Side-chain choices in a minibinder against a leucine-binding protein domain

The surface that this binder covers combines hydrophobic side chains on several strands with a long loop and a short helical stretch near the end of the chain. It belongs to a leucine-binding protein domain-containing protein from the Terrabacteria group, and the binder is a three-helix protein of 77 residues. No binder here has been made or assayed; all structures and binding effects are predictions.

Target sequence: MFNTLNGDSNVAFFKEYKSAGLTATGMPVVSVSIAEEEVKSIGTQYLDGQLTAWNYYQTTPGAANEAFVKAYKAKYGQDKPTSDPMEAAYVSVYLWKAMVEKAGSFDVEKVKAASDGVTFDAPEGKVTIDGATQHIYKTARIGKVGSDGLITEVWNSGSPVKPDPYLKAYPWAAGLS

Starting binder: QSFFHLKDPESPRAERRMRMFIRMMAAMGYSSSQIVGIAGALAYAEAESIAEVNRFNKRFMKVLEEEAEYQRRLARQ

Here is the predicted structure of the unmutated complex.
């Protein structure tokens, strides 16, 4: 099952899911808006074993993430988890910095022209700008919610996924509504 | 039984299901890495092994690239 619910709708959904006697083993659900903060607020009694799809988890292995998590919790509190949405914001700032440094300028057209192939050793792993689209190559990851309230990667795409704005070609998307 | 036909991801039937999924998710506004991750998670939920998920993903990423090229050609007409 694929779940697109947001916020408080997820609380009600997973409470009803559990009260109906459903389990993650018997009826797996893939949720796109449940990160570590949502697990903490909704509760592991409803979410344990459920699948998520992100590009980053707090538990993502590596020295860059270990340092990032440590610094984040030192600044905002030991009870604050890191997650894909906040890590993505962090990555955007440092990719912009790297793009400007490569361009040697703050001029938007020079920055864009220099941006292709610019990388950053992000907490999620190395990320790369695709200059043609101004989007980021990212590794797709599947995470499973644990009873400890963390989300642990159980699979990844093996390589970063090329960003592809051409999938959003307007004529065929308009035909679905 | 399986939506993505995980036992034969190279088949024309599996390819048609992959393209339908890609088009539907793109129409909903999902990015390429989100589409790969969601498809991978759905395959993971029904796969008998990690090797099946990896074989599916290799084919799925190729089909995704081909679909993107097709859509780019349509946008030029």
């Amino acid at each position: 099952m694929f779940n697109t619910l947001n916020g408080d709708s997820n609380v009600a959904f997973f409470k009803e899911y559990k009260s109906a006697g459903l389990t993650a083993t018997g009826m797996p659900v893939v949720s796109v808006s449940i990160a570590e903060e949502e697990v903490k607020s909704i509760g592991t009694q409803y979410l344990d074993g459920q699948l998520t799809a992100w590009n980053y988890y707090q538990t993502t292995p590596g020295a860059a993430n270990e340092a990032f998590v440590k610094a984040y919790k030192a600044k905002y509190g030991q009870d604050k988890p890191t997650s894909d949405p906040m890590e993505a914001a962090y990555v955007s700032v440092y990719l912009w910095k790297a793009m400007v440094e490569k361009a040697g300028s703050f001029d938007v057209e020079k920055v864009k022209a220099a941006s292709d192939g610019v990388t950053f050793d992000a907490p999620e792993g190395k990320v790369t700008i695709d200059g043609a689209t101004q989007h980021i190559y990212k590794t797709a990851r599947i995470g499973k919610v644990g009873s400890d309230g963390l989300i642990t990667e159980v699979w990844n795409s093996g390589s970063p996924v090329k960003p592809d704005p051409y999938l959003k070609a307007y004529p065929w998307a308009a035909g679905l509504s | 039984q399986s939506f993505f036909h995980l036992k034969d991801p190279e088949s024309p039937r599996a390819e048609r299901r992959m393209r339908m999924f890609i088009r539907m998710m793109a129409a909903m506004g999902y990015s390429s890495s989100q589409i790969v991750g969601i498809a991978g998670a759905l395959a993971y939920a029904e796969a008998e092994s990690i090797a099946e998920v990896n074989r599916f993903n290799k084919r799925f990423m190729k089909v995704l690239e081909e679909e993107a090229e097709y859509q780019r050609r349509l946008a030029r007409q």

Each mutant is built from the best design so far, called the template, and compared with it. Mutations are always in the binder, and the residues they touch are the target's.

The first mutation, V53E, replaces a valine in helix 3 that rests on target Trp155. The mutant ranks lower. Its pose is uncertain, but a carboxylate is probably a poor substitute for a nonpolar group beside the indole ring.

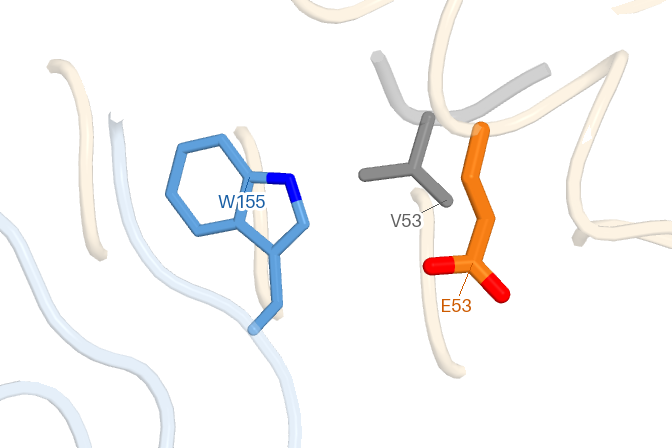
V53E beside target Trp155, with the old side chain in gray, the new one in orange and the target in blue. Dashes in these pictures mark polar contacts in a single prediction; only those that persist from model to model count as bonds in the text.

L42M alters a helix 2 leucine that only grazes target Met1 and Val30. The change is predicted to be harmless but offers no gain, so it is not kept. Methionine still only brushes Val30, suggesting that neither side chain contributes much.

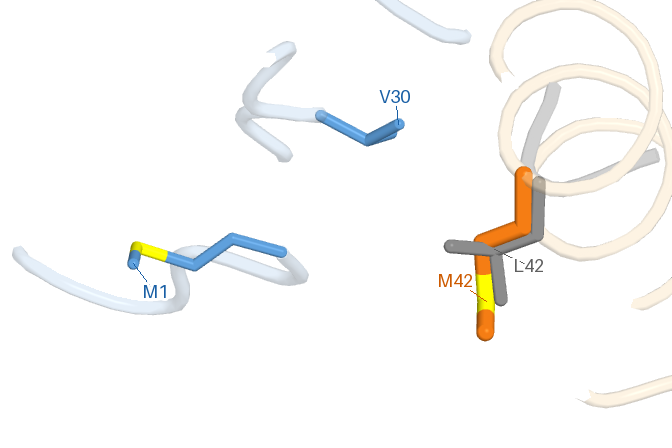
L42M with target Met1 and Val30.

In helix 3, L64Q puts an amide in place of a leucine lying against target Leu167. This mutant ranks far higher and becomes the template. Glutamine touches the same residue, so the contacts do not explain the gain. A partly exposed site may prefer a polar tip that can interact with water.

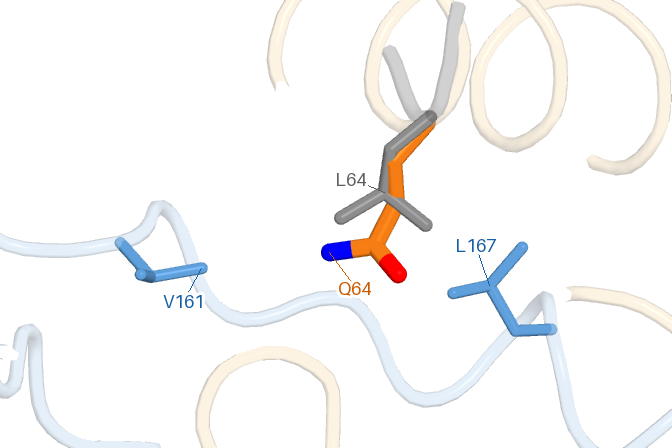
L64Q with target Val161 and Leu167.

Binder Asn57, also in helix 3, leans on target Trp155 and hydrogen-bonds to the backbone of Ser157. The mutation N57W is predicted to be very harmful. Tryptophan touches both residues but forms no such bond, and its added surface apparently cannot replace the fit of the small amide.

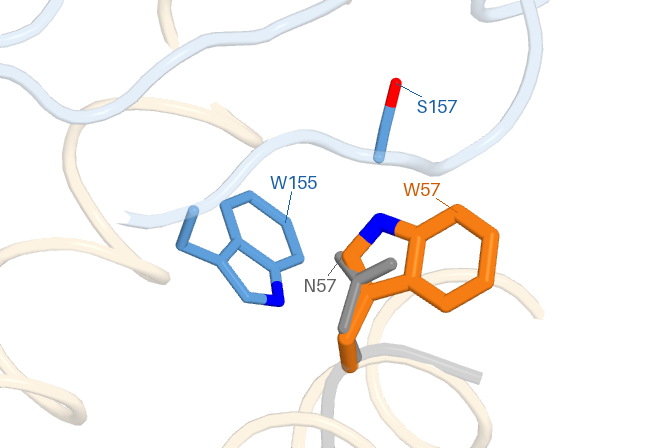
N57W with target Trp155 and Ser157.

One turn away, N54L changes an asparagine that hydrogen-bonds to target Trp155. The result ranks far lower than the template. Leucine hardly reaches the ring, and binder Asn57 and Met61 lose their respective links to target Ser157 and Val161. The original bond may help to seat this stretch of helix.

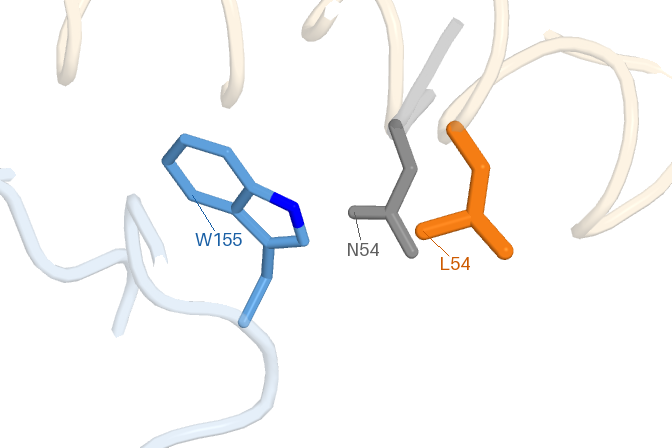
N54L with target Trp155.

N57V returns to the asparagine that bridges target Trp155 and Ser157. It too ranks far lower. Valine preserves the ring contact, but its side chain cannot bond to the backbone. As both small and large replacements fare badly, the lost hydrogen bond is a likelier shared cause than size.

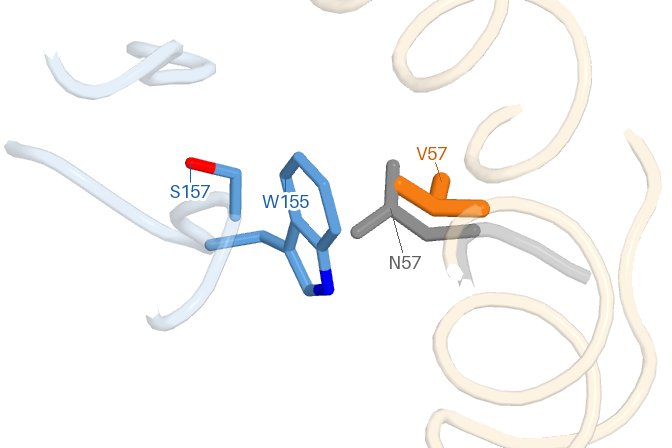
N57V with target Trp155 and Ser157.

S33Q+M61E+E67D+Q71L spans helices 2 and 3. In the template, Ser33 bonds to target Asn55 and, like Met61, touches target Val161; Glu67 grazes target Leu167, and Gln71 lies on target Tyr166 and Tyr170. The combination is predicted to be harmful. Gln33 now bonds to the target backbone at Ile136 and Val161, and Asp67 and Leu71 meet target Trp172. However, Glu61 makes little contact, and binder Asn57 loses its backbone bond. These losses may outweigh the gains, though no single mutation can be blamed.

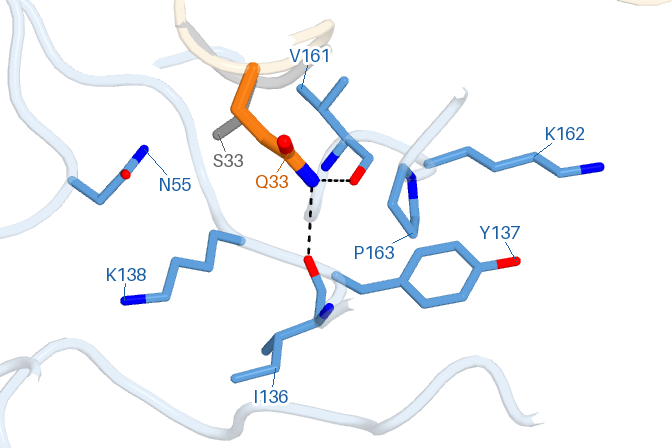
S33Q with target residues including Asn55, Ile136, Lys138, Val161 and Pro163.

Y44K exchanges a helix 2 tyrosine that covers target Leu51 and Val154. The mutant ranks far lower. It cannot be placed reliably on the target, plausibly because a charged amine is ill suited to this hydrophobic patch.

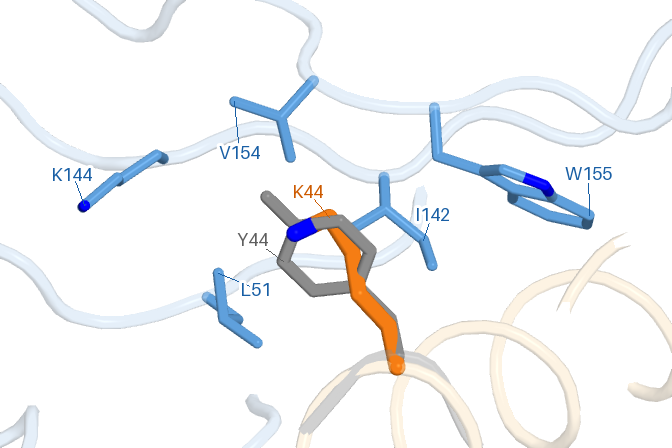
Y44K with target Leu51, Ile142, Lys144, Val154 and Trp155.

Q64M revisits the glutamine beside target Leu167, and the predicted effect is very harmful. Methionine retains that contact, while binder Met61 parts from target Val161. Both leucine and methionine rank well below glutamine, which supports a preference for polarity at position 64.

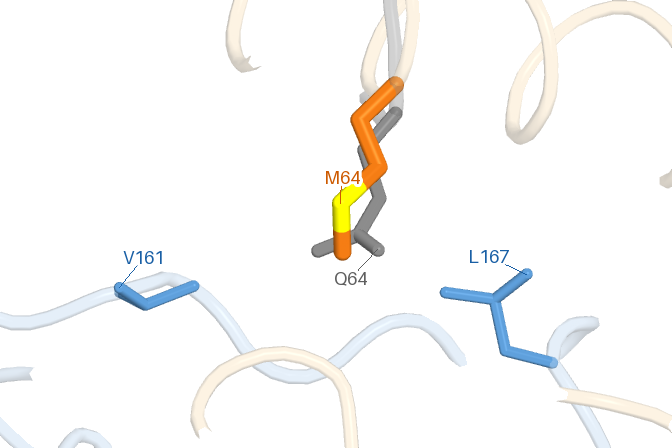
Q64M with target Val161 and Leu167.

E65Y replaces a helix 3 glutamate that just reaches target Lys162. This design ranks lower. Tyrosine makes fuller contact with the lysine, but removing a negative charge may sacrifice an attraction that does not require close packing.

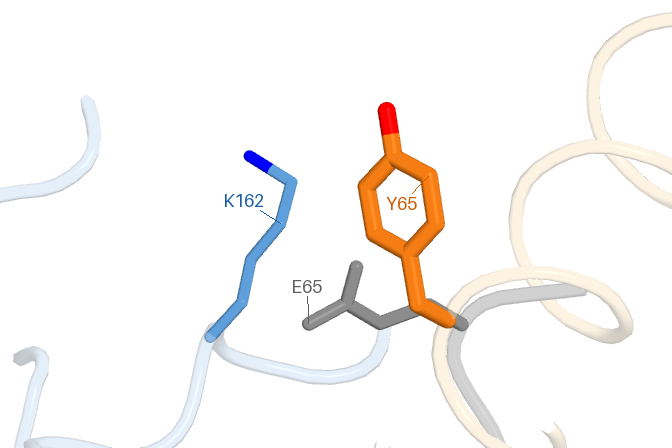
E65Y with target Lys162.

A45M lengthens a helix 2 alanine whose only partner is target Pro28. The mutation is predicted to be helpful and joins L64Q in the template. Methionine keeps Pro28 and also reaches Val29, Val30 and Leu51. Its flexible, nonpolar chain probably fills space over the strands that a methyl group leaves empty.

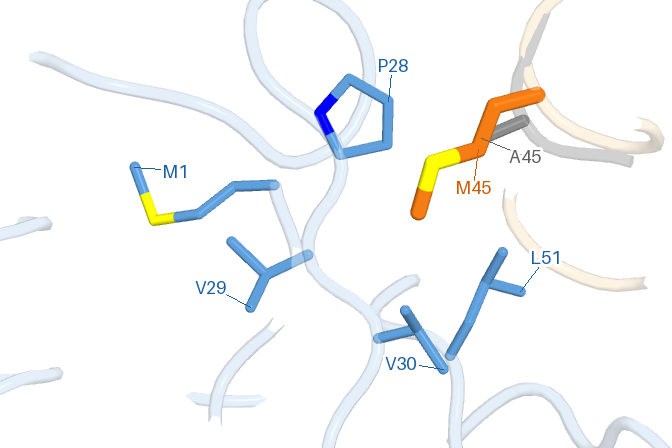
A45M with target Met1, Pro28, Val29, Val30 and Leu51.

A51E affects a helix 3 alanine with no lasting contact with the target. The mutant ranks lower. Glutamate finds no partner either, so the contacts leave this result unexplained.

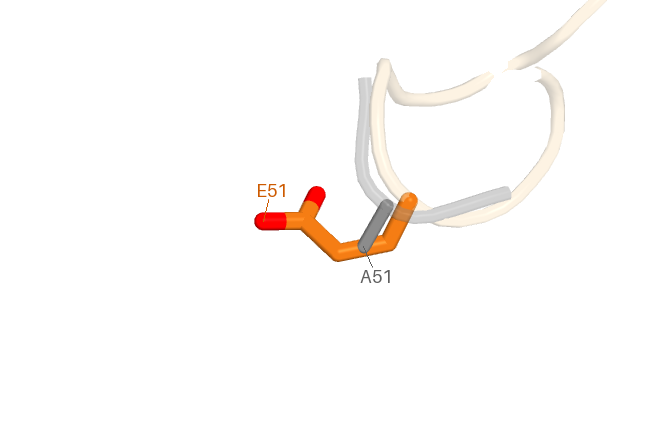
A51E, with no target residue near enough to draw.

M25Q+V36F+Y44T+A68L involves all three helices. On the target, Phe2 supports binder Met25, Ala140 and Val161 support Val36, Leu51 and Val154 support Tyr44, and Asp164 and Leu167 support Ala68. Together the mutations are predicted to be very harmful. No dependable pose emerges. Lost hydrophobic surface at 25 and 44 or crowding at 36 and 68 could be responsible, but the effects cannot be separated.

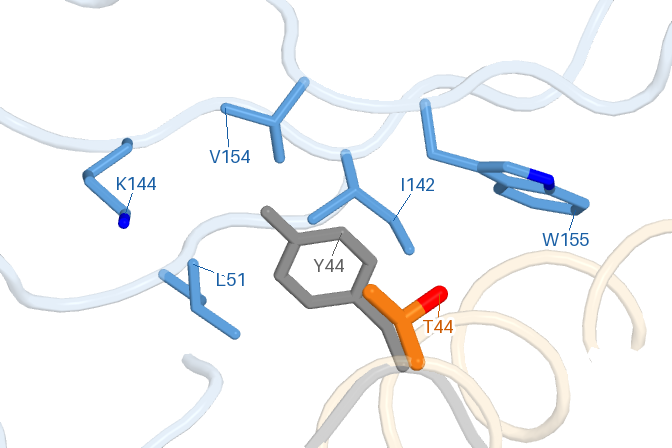
Y44T, laid onto the template's pose, with target Leu51, Ile142, Lys144, Val154 and Trp155.

M20R+Y44L+M61R+A68H changes Tyr44 and Ala68 again, along with Met20, which skims target Trp172, and Met61, which rests on target Val161. The mutant ranks higher, and all four mutations enter the template. Arg61 keeps the Val161 contact while bonding to the target backbone at Ser157, Ser159 and Pro160 and to the Ser159 side chain. His68 lies against target Asp164 and Pro165, Leu44 touches the strands only lightly, and Arg20 has no stable partner. Arginine's several hydrogen-bond donors suit exposed loop carbonyls, making position 61 a plausible contributor, although no mutant isolates it.

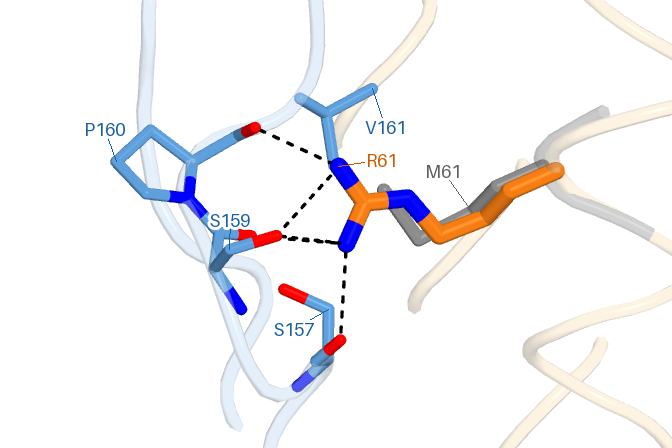
M61R with target Ser157, Ser159, Pro160 and Val161.

N57H substitutes an imidazole for the amide next to target Trp155 and Ser157. It is predicted to be harmful. Histidine preserves both the ring contact and the backbone bond, yet binder Ala27 and Arg72 lose target Trp172 and Tyr166, respectively. The bond alone is evidently insufficient, and the larger ring may shift the binder.

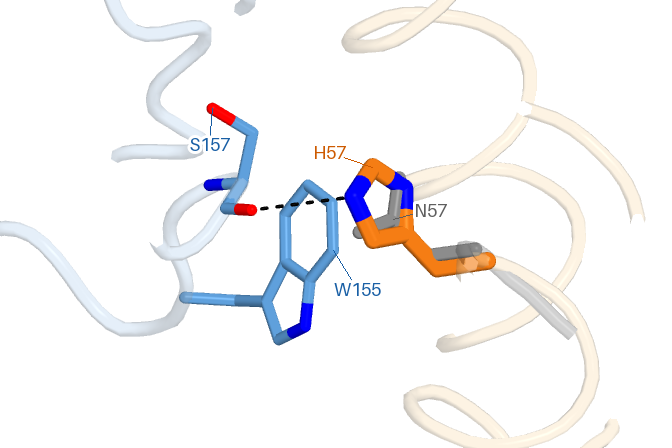
N57H with target Trp155 and Ser157.

A26E+N57H+R61L+H68R combines that mutation with changes to Ala26, which touches target Tyr170, to the loop-bonded Arg61, and to His68, beside target Asp164 and Pro165. This set ranks far lower. His57 holds its bond and Arg68 gains one to the backbone of target Lys162, but Leu61 loses the loop and Glu26 sits near target Asp164. Missing hydrogen bonds and repulsion between carboxylates probably add to the cost of N57H.

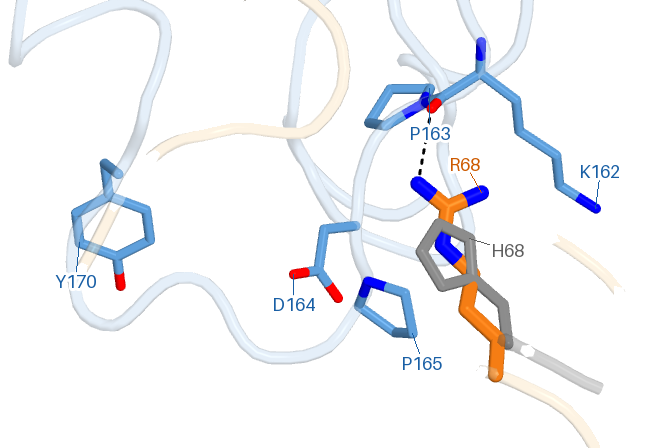
H68R with target Lys162, Pro163, Asp164, Pro165 and Tyr170.

In helix 1, A27R replaces an alanine that touches target Trp172. The ranking is essentially unchanged, and the template stays. Arginine makes no persistent contact, and binder Arg23 also leaves Trp172, suggesting that this ring contributes little.

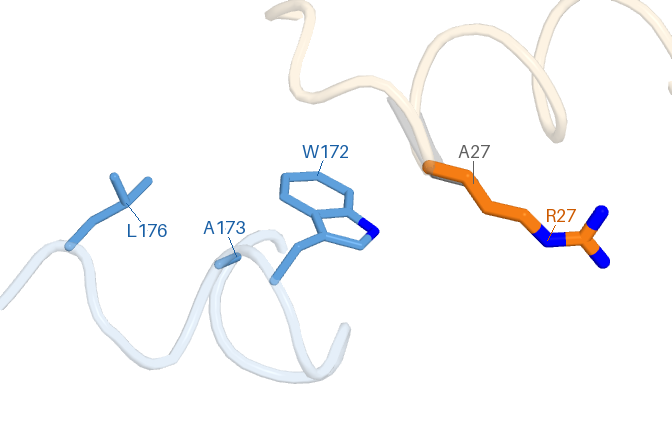
A27R with target Trp172, Ala173 and Leu176.

A26L enlarges the neighboring alanine, which lies on target Tyr170. Predicted to be harmless but no improvement, it is not carried forward. Leucine merely brushes target Asp164, and binder Ala27 loses target Trp172, again implying that these helix 1 contacts are dispensable.

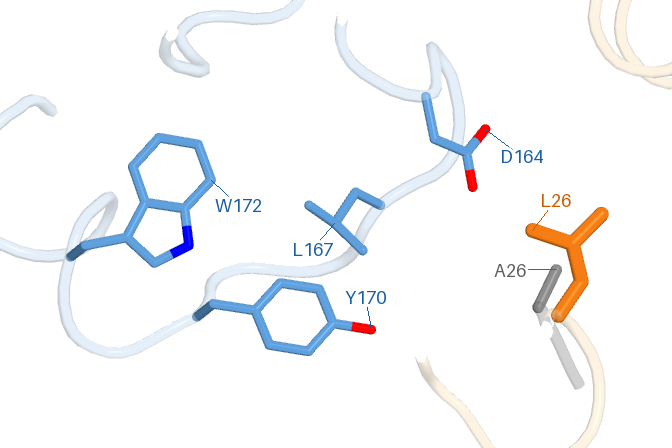
A26L with target Asp164, Leu167, Tyr170 and Trp172.

The best design is therefore M20R+Y44L+A45M+M61R+L64Q+A68H. It ranks far higher than the starting binder, and its interface is predicted with confidence.

Final binder: QSFFHLKDPESPRAERRMRRFIRMMAAMGYSSSQIVGIAGALALMEAESIAEVNRFNKRFRKVQEEEHEYQRRLARQ

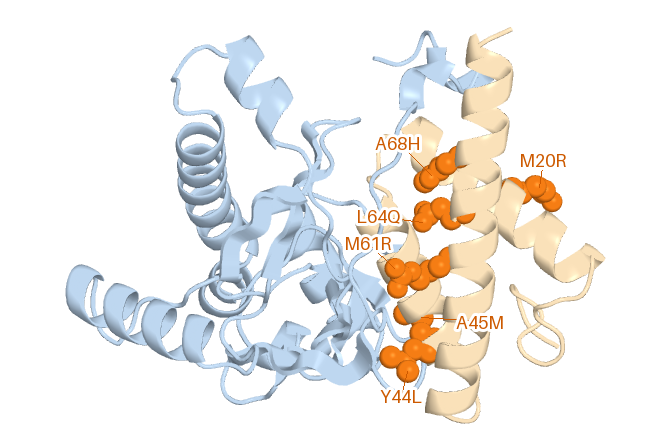
The final complex, with the target in pale blue, the binder in pale orange and side chains that differ from the start as orange spheres.

Over the target's strands, the predictions favor nonpolar side chains. Binder Met25, Tyr30 and Ile38 gather around target Phe2, binder Val36 and Ala41 cover adjoining strands, and Met45 reaches the patch formed by target Pro28 to Val30 and Leu51. Position 44 accommodates tyrosine or, in combination with other mutations, leucine.

Along target Trp155 and the following loop, the predictions favor valine at binder position 53 and well-fitted polar groups beyond it: asparagine at 54 and 57, glutamine at 64 and probably arginine at 61, with binder Ser32 and Ser33 adding hydrogen bonds from helix 2. They disfavor lysine at 44, glutamate at 51 or 53, hydrophobic replacements at 54 and 64, tyrosine at 65, every tested substitute for Asn57 and, less certainly, a negative charge close to target Asp164.